Nanobody variants against an archaeal DUF424 domain-containing protein

The target was a DUF424 domain-containing protein from Archaea.

Target sequence: MPFAVRQTDYQKNPMLNICDAELLGKTIVEGELNMHISESYYGERFVEKEEAETLLKNSAIINLVGDETISLSLGLGIGSENAVKKISGVPFLIVFKM

Starting nanobody, numbered sequentially rather than by an antibody scheme: QVQLVESGGGVVQPGRSLRLSCAASGFTSSNDPMGWYRQAPGKQRELVAMINIFFDITNYADSVKGRFTISRDNSKNTMYLQMNSLKPEDTAVYYCARDKNPFIILSEEYLYWGQGTQVTVSS

The two are predicted to dock like this:
């Protein structure tokens, strides 16, 4: 399953926004929360699992959305299950390695 | 009508403290990500401190870590920046910024910005 990614810098630290490609363009709503998984924030390009793993390893700040994306990251030892937040069954995670 | 208004800037000597306030109106969510940014003349705007209550994240620029503290009072819809041990290098216009999307941590992605308050640290 392809991953949607956007690479950028956050105060000169490599930042990665990554989500399950199937979530791109969807809006996740729970109570007052209305979270749009925008193409401009996550969907610069699509990558396969192997490149996604490399991007996860090389990024200092990571913004993750989706079951496949977060499972991949946790499987690499990046991030913590305790930090995952679910919104209408969709998992979200932010990792600061710095 | 949404609005962010900074206050508390001024001229102080090095080593002194200031407390900035950012009063918000038209915002109802306690989960909004918020931050303080600063811009010195001729320089790019930079993050000073950010708070994201939804993800339980607080982060500071290395240059202010240990000296500045960000905090929030939801009952007053106000964010604060306590600035201790001020240095001439802290001289800048300070802006508060806020978004309605808890995933936003990049400064270019925040939708709402205040007008700024000047902080000048000089002998």
């Amino acid at each position: 399953m392809p991953f949607a990614v956007r690479q950028t810098d956050y105060q000169k630290n490599p930042m990665l926004n990554i989500c399950d490609a199937e979530l791109l363009g969807k809006t996740i709503v729970e109570g007052e929360l209305n979270m749009h998984i925008s193409e401009s924030y996550y969907g610069e390009r699509f990558v396969e699992k192997e490149e996604a793993e490399t991007l996860l390893k090389n990024s200092a700040i990571i913004n993750l959305v989706g079951d496949e994306t977060i499972s991949l990251s946790l499987g690499l030892g990046i991030g913590s299950e305790n930090a995952v937040k679910k919104i209408s069954g969709v998992p979200f995670l932010i990792v600061f390695k710095m | 009508q949404v609005q962010l208004v900074e206050s508390g800037g001024g001229v102080v000597q090095p080593g002194r403290s200031l407390r900035l306030s950012c009063a918000a109106s038209g915002f109802t969510s306690s989960n909004d990500p918020m931050g303080w940014y600063r811009q010195a003349p001729g320089k790019q705007r930079e993050l000073v401190a950010m708070i994201n209550i939804f993800f339980d994240i607080t982060n500071y620029a290395d240059s202010v870590k240990g000296r500045f503290t960000i905090s929030r009072d939801n009952s007053k819809n106000t964010m604060y920046l306590q600035m201790n041990s001020l240095k001439p290098e802290d001289t800048a216009v300070y802006y508060c910024a806020r978004d309605k999307n808890p995933f936003i941590i990049l400064s270019e992605e925040y939708l709402y910005w205040g007008q700024g308050t000047q902080v000048t640290v000089s002998s």

All structures and outcomes described here were predicted by a model, and none was measured experimentally.

Trial 1 put glutamine in place of Ile104 in CDR3 of the starting nanobody, the initial template. The mutation was predicted to be neutral. Glutamine lay against target Tyr41 as isoleucine had, although binder Leu106 lost contact with target Met15. Position 104 apparently did not need a purely hydrophobic side chain. The template, meaning the best design so far, was unchanged.

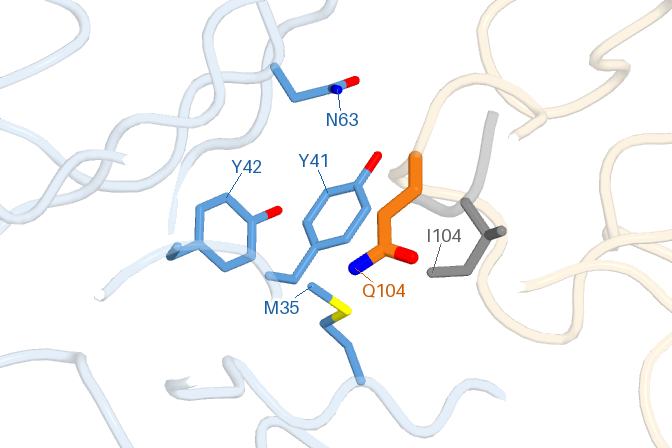
Glutamine in place of Ile104, with the old side chain in gray, the new one in orange and target Met35, Tyr41, Tyr42 and Asn63 in blue. Each close-up shows one of several predicted models, with close polar atoms joined by dashes; the text follows the consensus of the predictions, so the two can differ.

In trial 2, serine in place of Phe55 in CDR2 was predicted to weaken binding greatly and was discarded. The phenyl ring had rested on target Lys85, Phe92 and Ile94, whereas the serine variant could not be placed reliably. A small hydroxyl-bearing side chain probably could not cover this largely nonpolar patch of strand.

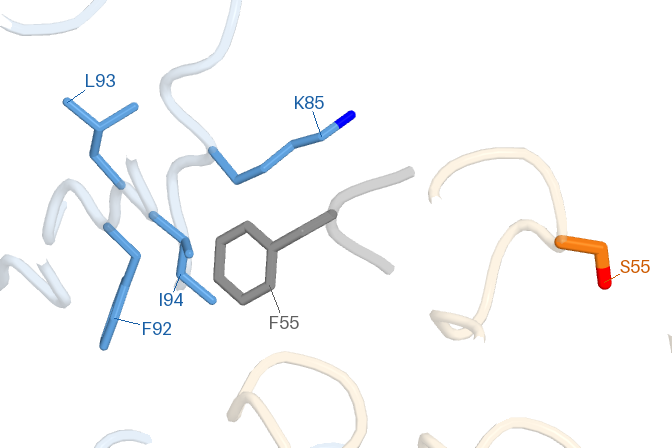
Serine in place of Phe55, overlaid on the template's pose, with target Lys85, Phe92, Leu93 and Ile94.

Trial 3 placed serine at the neighboring CDR2 position, in place of Phe54. By the model, this variant was less likely to bind, and the template stayed. Phe54 had contacted target Leu33, Lys85 and Ile87. The variant had no dependable binding geometry, but loss of hydrophobic packing was a plausible cause.

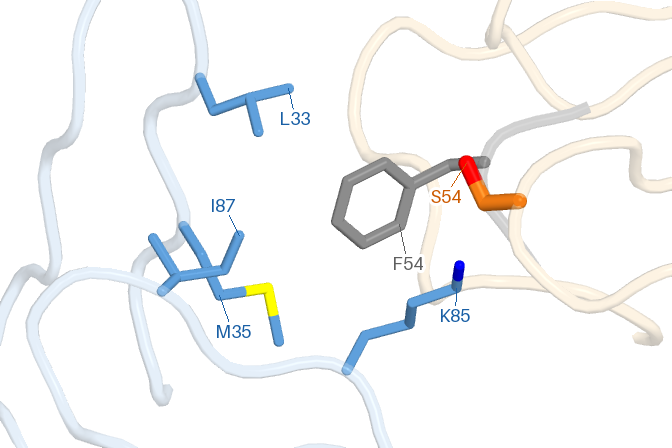
Serine in place of Phe54, with target Leu33, Met35, Lys85 and Ile87.

Trial 4 combined glycine in place of Ser29 in CDR1 with histidine in place of Phe55. The pair was predicted to be deleterious and was dropped. Ser29 had only grazed target Glu32, while Phe55 had covered target Lys85, Phe92 and Ile94. The smaller, more polar histidine ring was thus the likelier cause, although the variant's placement was uncertain and neither mutation was tested alone.

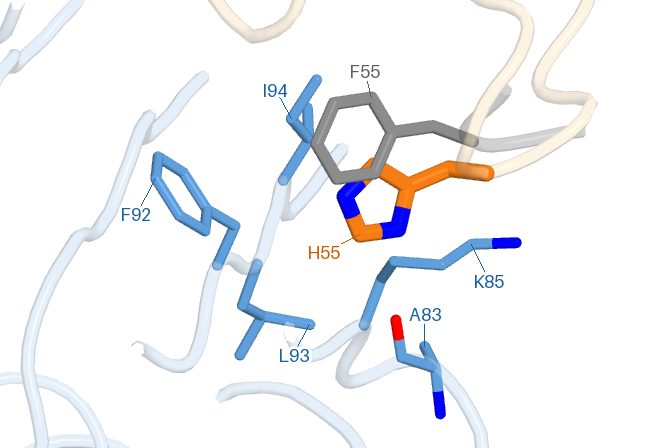
Histidine in place of Phe55, with target Ala83, Lys85, Phe92, Leu93 and Ile94.

Trial 5 introduced tyrosine in place of Phe54 and methionine in place of Phe55. Predicted binding was about the same, so neither was retained. Tyr54 kept target Leu33 and Lys85 but not Ile87, and Met55 kept target Lys85 and Ile94 while exchanging Phe92 for Leu93. At target Tyr41, binder Leu106 gained a contact and binder Phe103 lost a backbone hydrogen bond. In this pairing, hydrophobic bulk without a ring seemed sufficient at position 55.

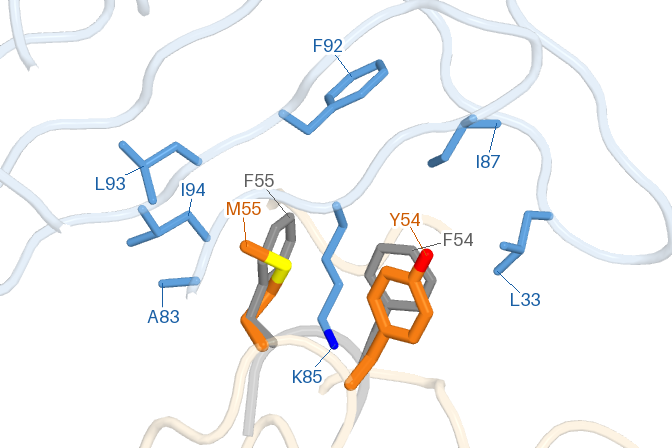
Tyrosine in place of Phe54 and methionine in place of Phe55, with target Leu33, Ala83, Lys85, Ile87, Phe92, Leu93 and Ile94.

In trial 6, isoleucine in place of Asn31 in CDR1 was predicted to be neutral and was not adopted. Both side chains touched target Leu33. Binder Phe55 gained target Leu93, while framework Leu47 and CDR3 Phe103 lost their packing against target Gln11 and Ile87, respectively. Greater hydrophobicity beside Leu33 appeared to offer little by itself.

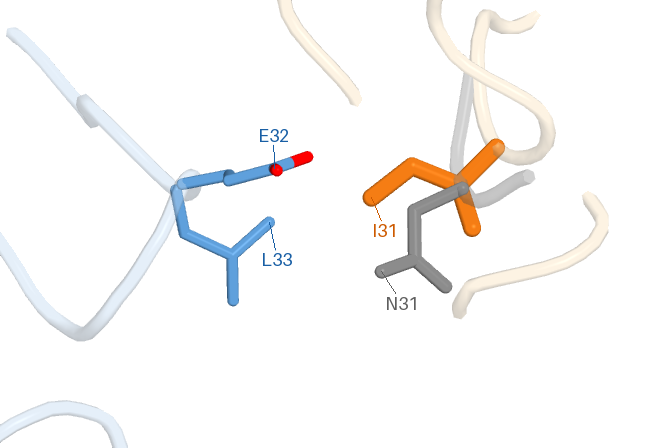
Isoleucine in place of Asn31, with target Glu32 and Leu33.

Trial 7 tested tyrosine in place of Ile104. The model found this variant about as likely to bind as the template, which was kept. The ring preserved the contact with target Tyr41 without finding another partner. The salt bridge from binder Glu109 to target Arg6 disappeared, suggesting that it was not essential.

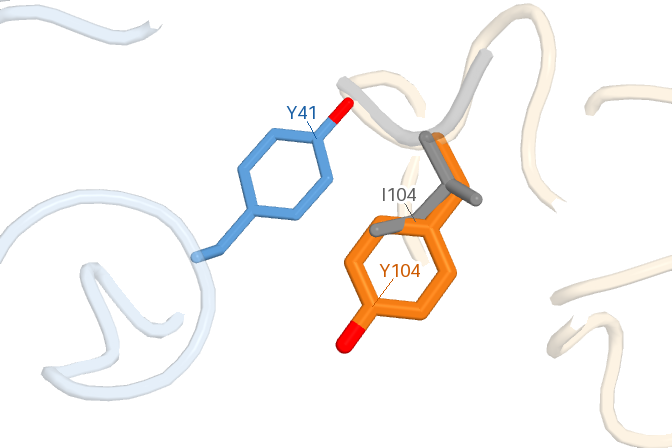
Tyrosine in place of Ile104, with target Tyr41.

Trial 8 paired tryptophan in place of Phe55 with phenylalanine in place of Leu106 in CDR3. Together they were predicted to be neutral and were not carried forward. Trp55 added target Leu93 to the existing patch, and Phe106 kept target Tyr10 and Met15, left Thr8 and reached Ile61 and Phe96. Elsewhere, hydrogen bonds rearranged: binder Asp62 replaced Leu47 as the partner of target Gln11, binder Asn101 engaged the backbone of target His36, and binder Phe103 lost its bond to target Asn63. Gains and losses may have offset each other.

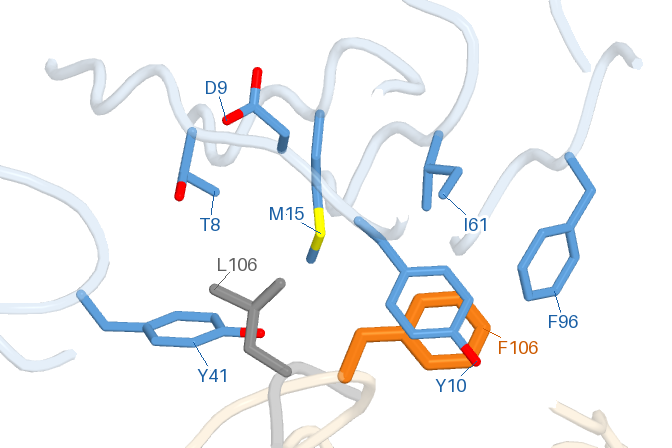
Phenylalanine in place of Leu106, with target Thr8, Asp9, Tyr10, Met15, Tyr41, Ile61 and Phe96.

In trial 9, arginine in place of Phe54 and valine in place of Glu109 in CDR3 were predicted to weaken binding, and both were discarded. The model gave no trustworthy arrangement for this complex. The mutations put a charge where a ring had met target Leu33, Lys85 and Ile87, and removed the acid that had paired with target Arg6. Either could have contributed, though the serine result at position 54 cast suspicion on losing the ring.

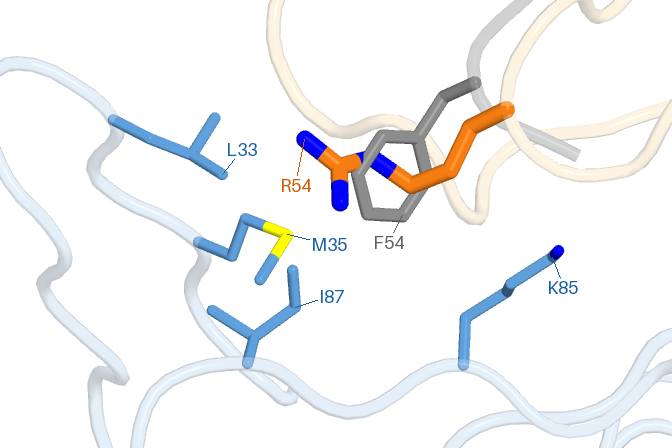
Arginine in place of Phe54, with target Leu33, Met35, Lys85 and Ile87.

Trial 10 put tyrosine in place of Ile57 in CDR2. The prediction was deleterious, leaving the template as it was. Isoleucine had fitted against target Ile94 and Phe96, but the position of the tyrosine variant was unresolved. A longer, rigid side chain with a polar tip may have suited this hydrophobic site poorly.

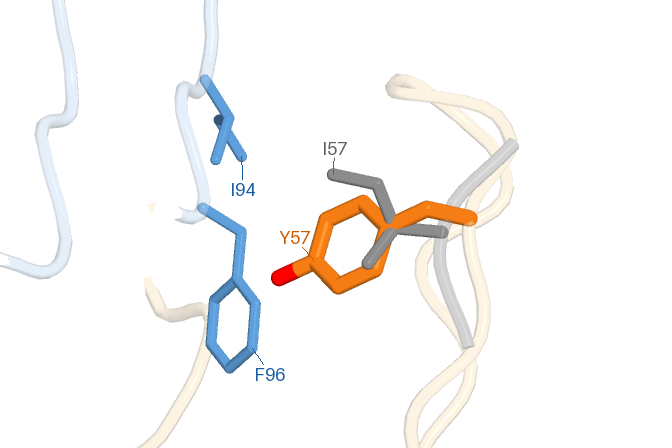
Tyrosine in place of Ile57, with target Ile94 and Phe96.

Trial 11 introduced tyrosine in place of Asn31 and tyrosine in place of Phe103. The pair was predicted to strengthen binding and became the template. Tyr31 contacted target Glu32 as well as Leu33, and the adjacent binder Ser30 formed hydrogen bonds to Glu32. Tyr103 retained packing against target Met35, Ile87 and Phe92 but lacked the earlier backbone hydrogen bonds to Tyr41 and Asn63. Binder Phe55 gained target Leu93, while binder Leu47 lost its bond to target Gln11 and Leu106 its contact with target Met15. Closer engagement of CDR1 could explain the gain, but neither mutation could be credited separately.

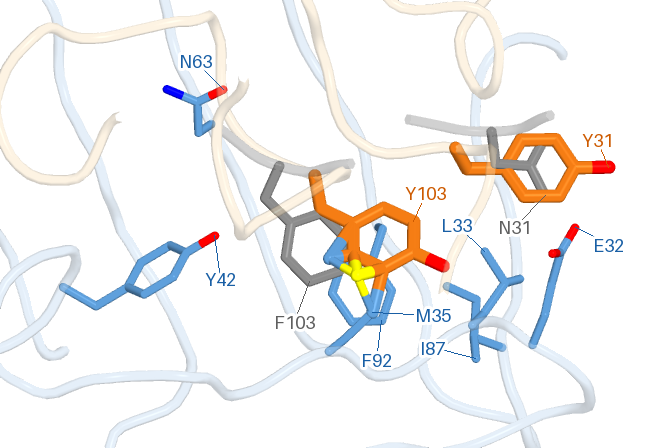
Tyrosines in place of Asn31 and Phe103, with target Glu32, Leu33, Met35, Tyr42, Asn63, Ile87 and Phe92.

In trial 12, aspartate in place of Met50 in CDR2 made the nanobody less likely to bind, by the model, and was rejected. Methionine had only brushed target Tyr10, and aspartate formed a hydrogen bond to it. However, binder Ser30 lost its bonds to target Glu32. That loss, or the cost of partly burying a charge, may have outweighed the new bond.

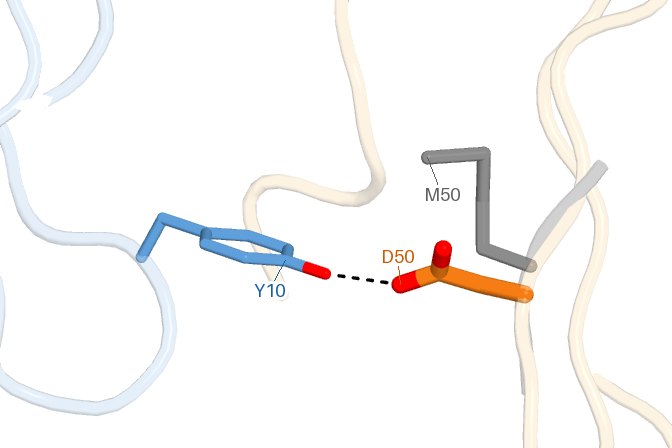
Aspartate in place of Met50, with target Tyr10.

Trial 13 tested phenylalanine in place of Pro102 in CDR3, which was predicted to be neutral and was not kept. Proline had sat against target Met35, whereas phenylalanine made only glancing contact with Asn34 and Met35. Binder Phe55 lost target Leu93, Tyr103 lost target Phe92, and Ile105 lost a backbone hydrogen bond to target Asn63. The contacts did not explain why these losses were tolerated.

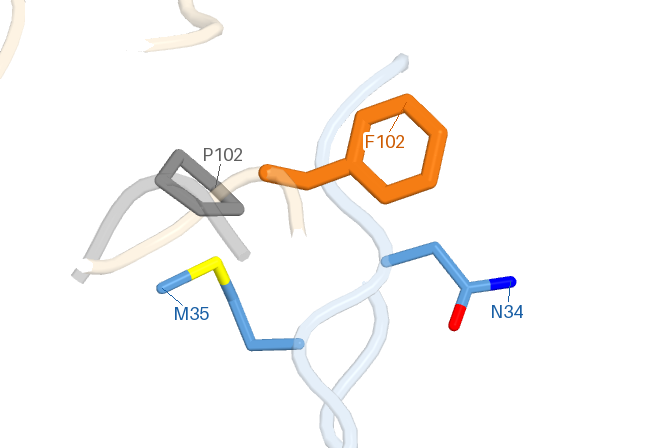
Phenylalanine in place of Pro102, with target Asn34 and Met35.

Trial 14 combined isoleucine in place of Tyr31 with leucine in place of Asp99 in CDR3. Weaker binding was predicted, and the template stood. Ile31 touched target Leu33 but no longer Glu32. Asp99 had formed a hydrogen bond to target Tyr41, whereas leucine had no consistent partner, and binder Ile105 lost its backbone bond to target Asn63. The shorter reach at position 31 or the bulk of leucine might have been responsible.

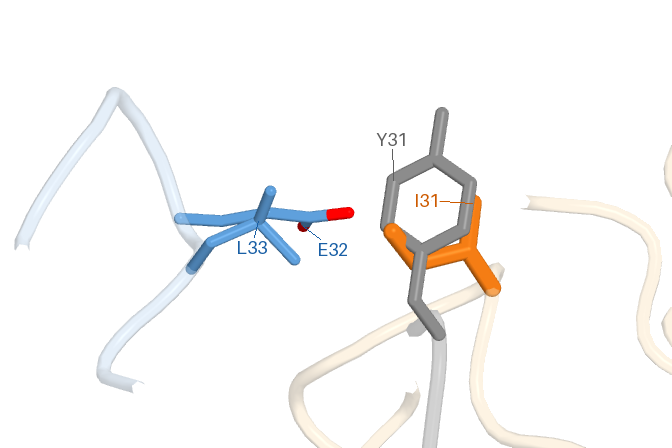
Isoleucine in place of Tyr31, with target Glu32 and Leu33.

In trial 15, histidine in place of Ile104 left predicted binding essentially unchanged and was not adopted. In this template isoleucine contacted target Asn17, Tyr41 and Asn63, of which histidine kept only Tyr41. Among other shifts, a backbone hydrogen bond to target Asn63 passed from binder Ile105 to Tyr103. As with glutamine and tyrosine, keeping the Tyr41 contact seemed to be enough.

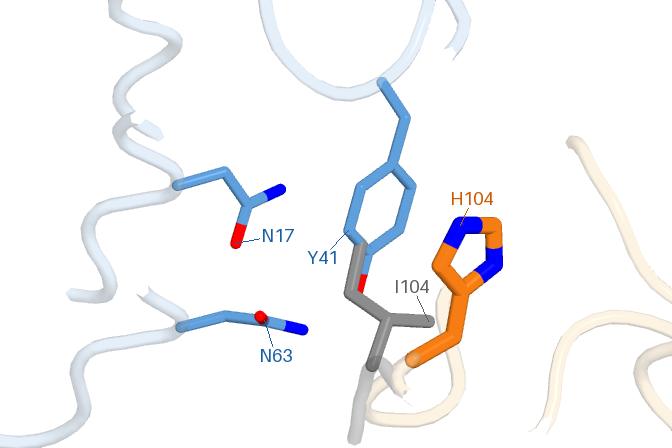
Histidine in place of Ile104, with target Asn17, Tyr41 and Asn63.

Trial 16 put tyrosine in place of Phe55. The predicted effect was neutral, so phenylalanine stayed. Tyrosine covered the same target residues, Lys85, Phe92, Leu93 and Ile94, and added a hydrogen bond to the Leu93 backbone. Other packing increased, but binder Ser30 lost its backbone bond to target Glu32 and Ile57 lost target Ile94. The hydroxyl appeared to be accommodated without net benefit.

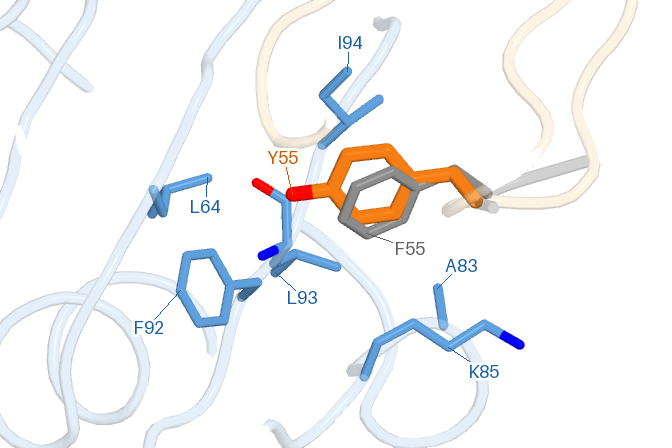
Tyrosine in place of Phe55, with target Leu64, Ala83, Lys85, Phe92, Leu93 and Ile94.

In trial 17, alanine in place of Asp99 was predicted to be highly beneficial and was carried forward. The aspartate's hydrogen bond to target Tyr41 was lost, and alanine made no persistent contact with the target. Binder Tyr103, however, left target Met35, packed against His36 and Ile37, and formed a hydrogen bond to the Ser38 backbone. Binder Asn59 lost target Phe96, and Ile104 lost target Asn63. The benefit was probably indirect, with a small, uncharged residue allowing CDR3 to settle differently. Leucine had also removed the charge in trial 14, but it was bulkier and came with a second mutation.

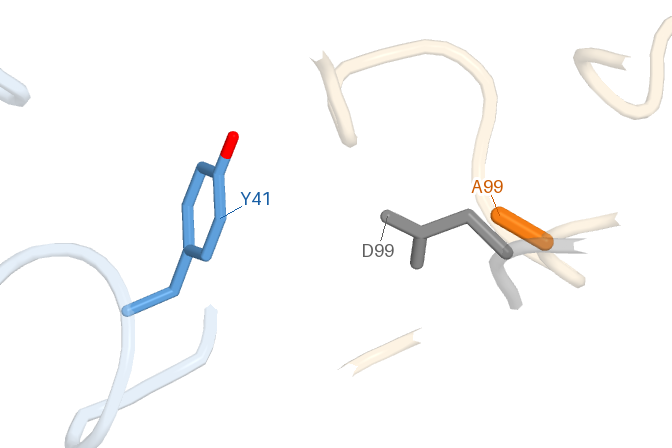
Alanine in place of Asp99, with target Tyr41.

This variant ranked best overall. It carried Tyr31, Ala99 and Tyr103 and was, by the model, far more likely to bind than the starting nanobody, although confidence in its interface was moderate.

Final sequence: QVQLVESGGGVVQPGRSLRLSCAASGFTSSYDPMGWYRQAPGKQRELVAMINIFFDITNYADSVKGRFTISRDNSKNTMYLQMNSLKPEDTAVYYCARAKNPYIILSEEYLYWGQGTQVTVSS

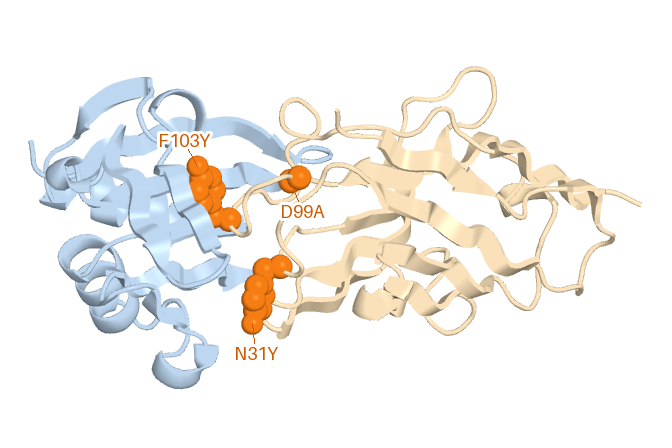
The final complex, with the target in pale blue, the binder in pale orange and side chains that differ from the start as orange spheres.

Overall, the predictions favored a hydrophobic CDR2 against the target's strands, with Phe54 on target Leu33, Lys85 and Ile87, Phe55 on target Lys85 and Phe92 through Ile94, and Ile57 on target Ile94 and Phe96. Position 54 appeared to need an aromatic ring and position 55 a large, mostly nonpolar side chain, while position 57 preferred isoleucine to tyrosine. Tyrosines at 31 and 103 were favored as a pair, with binder Ser30 and Tyr31 meeting target Glu32, and Tyr103 bonding to the backbone of target His36 and Ser38. In CDR3, Tyr103, Ile104, Ile105 and Tyr110 gathered around target Tyr41, and the largest predicted gain came from a small, uncharged residue at position 99. Position 104 tolerated varied side chains, and position 102 accepted phenylalanine. The predictions disfavored serine at 54 or 55 and aspartate at 50 or 99 and, less certainly because they came in pairs, arginine at 54 and histidine at 55. An added hydrogen bond or a larger ring did not by itself ensure stronger predicted binding.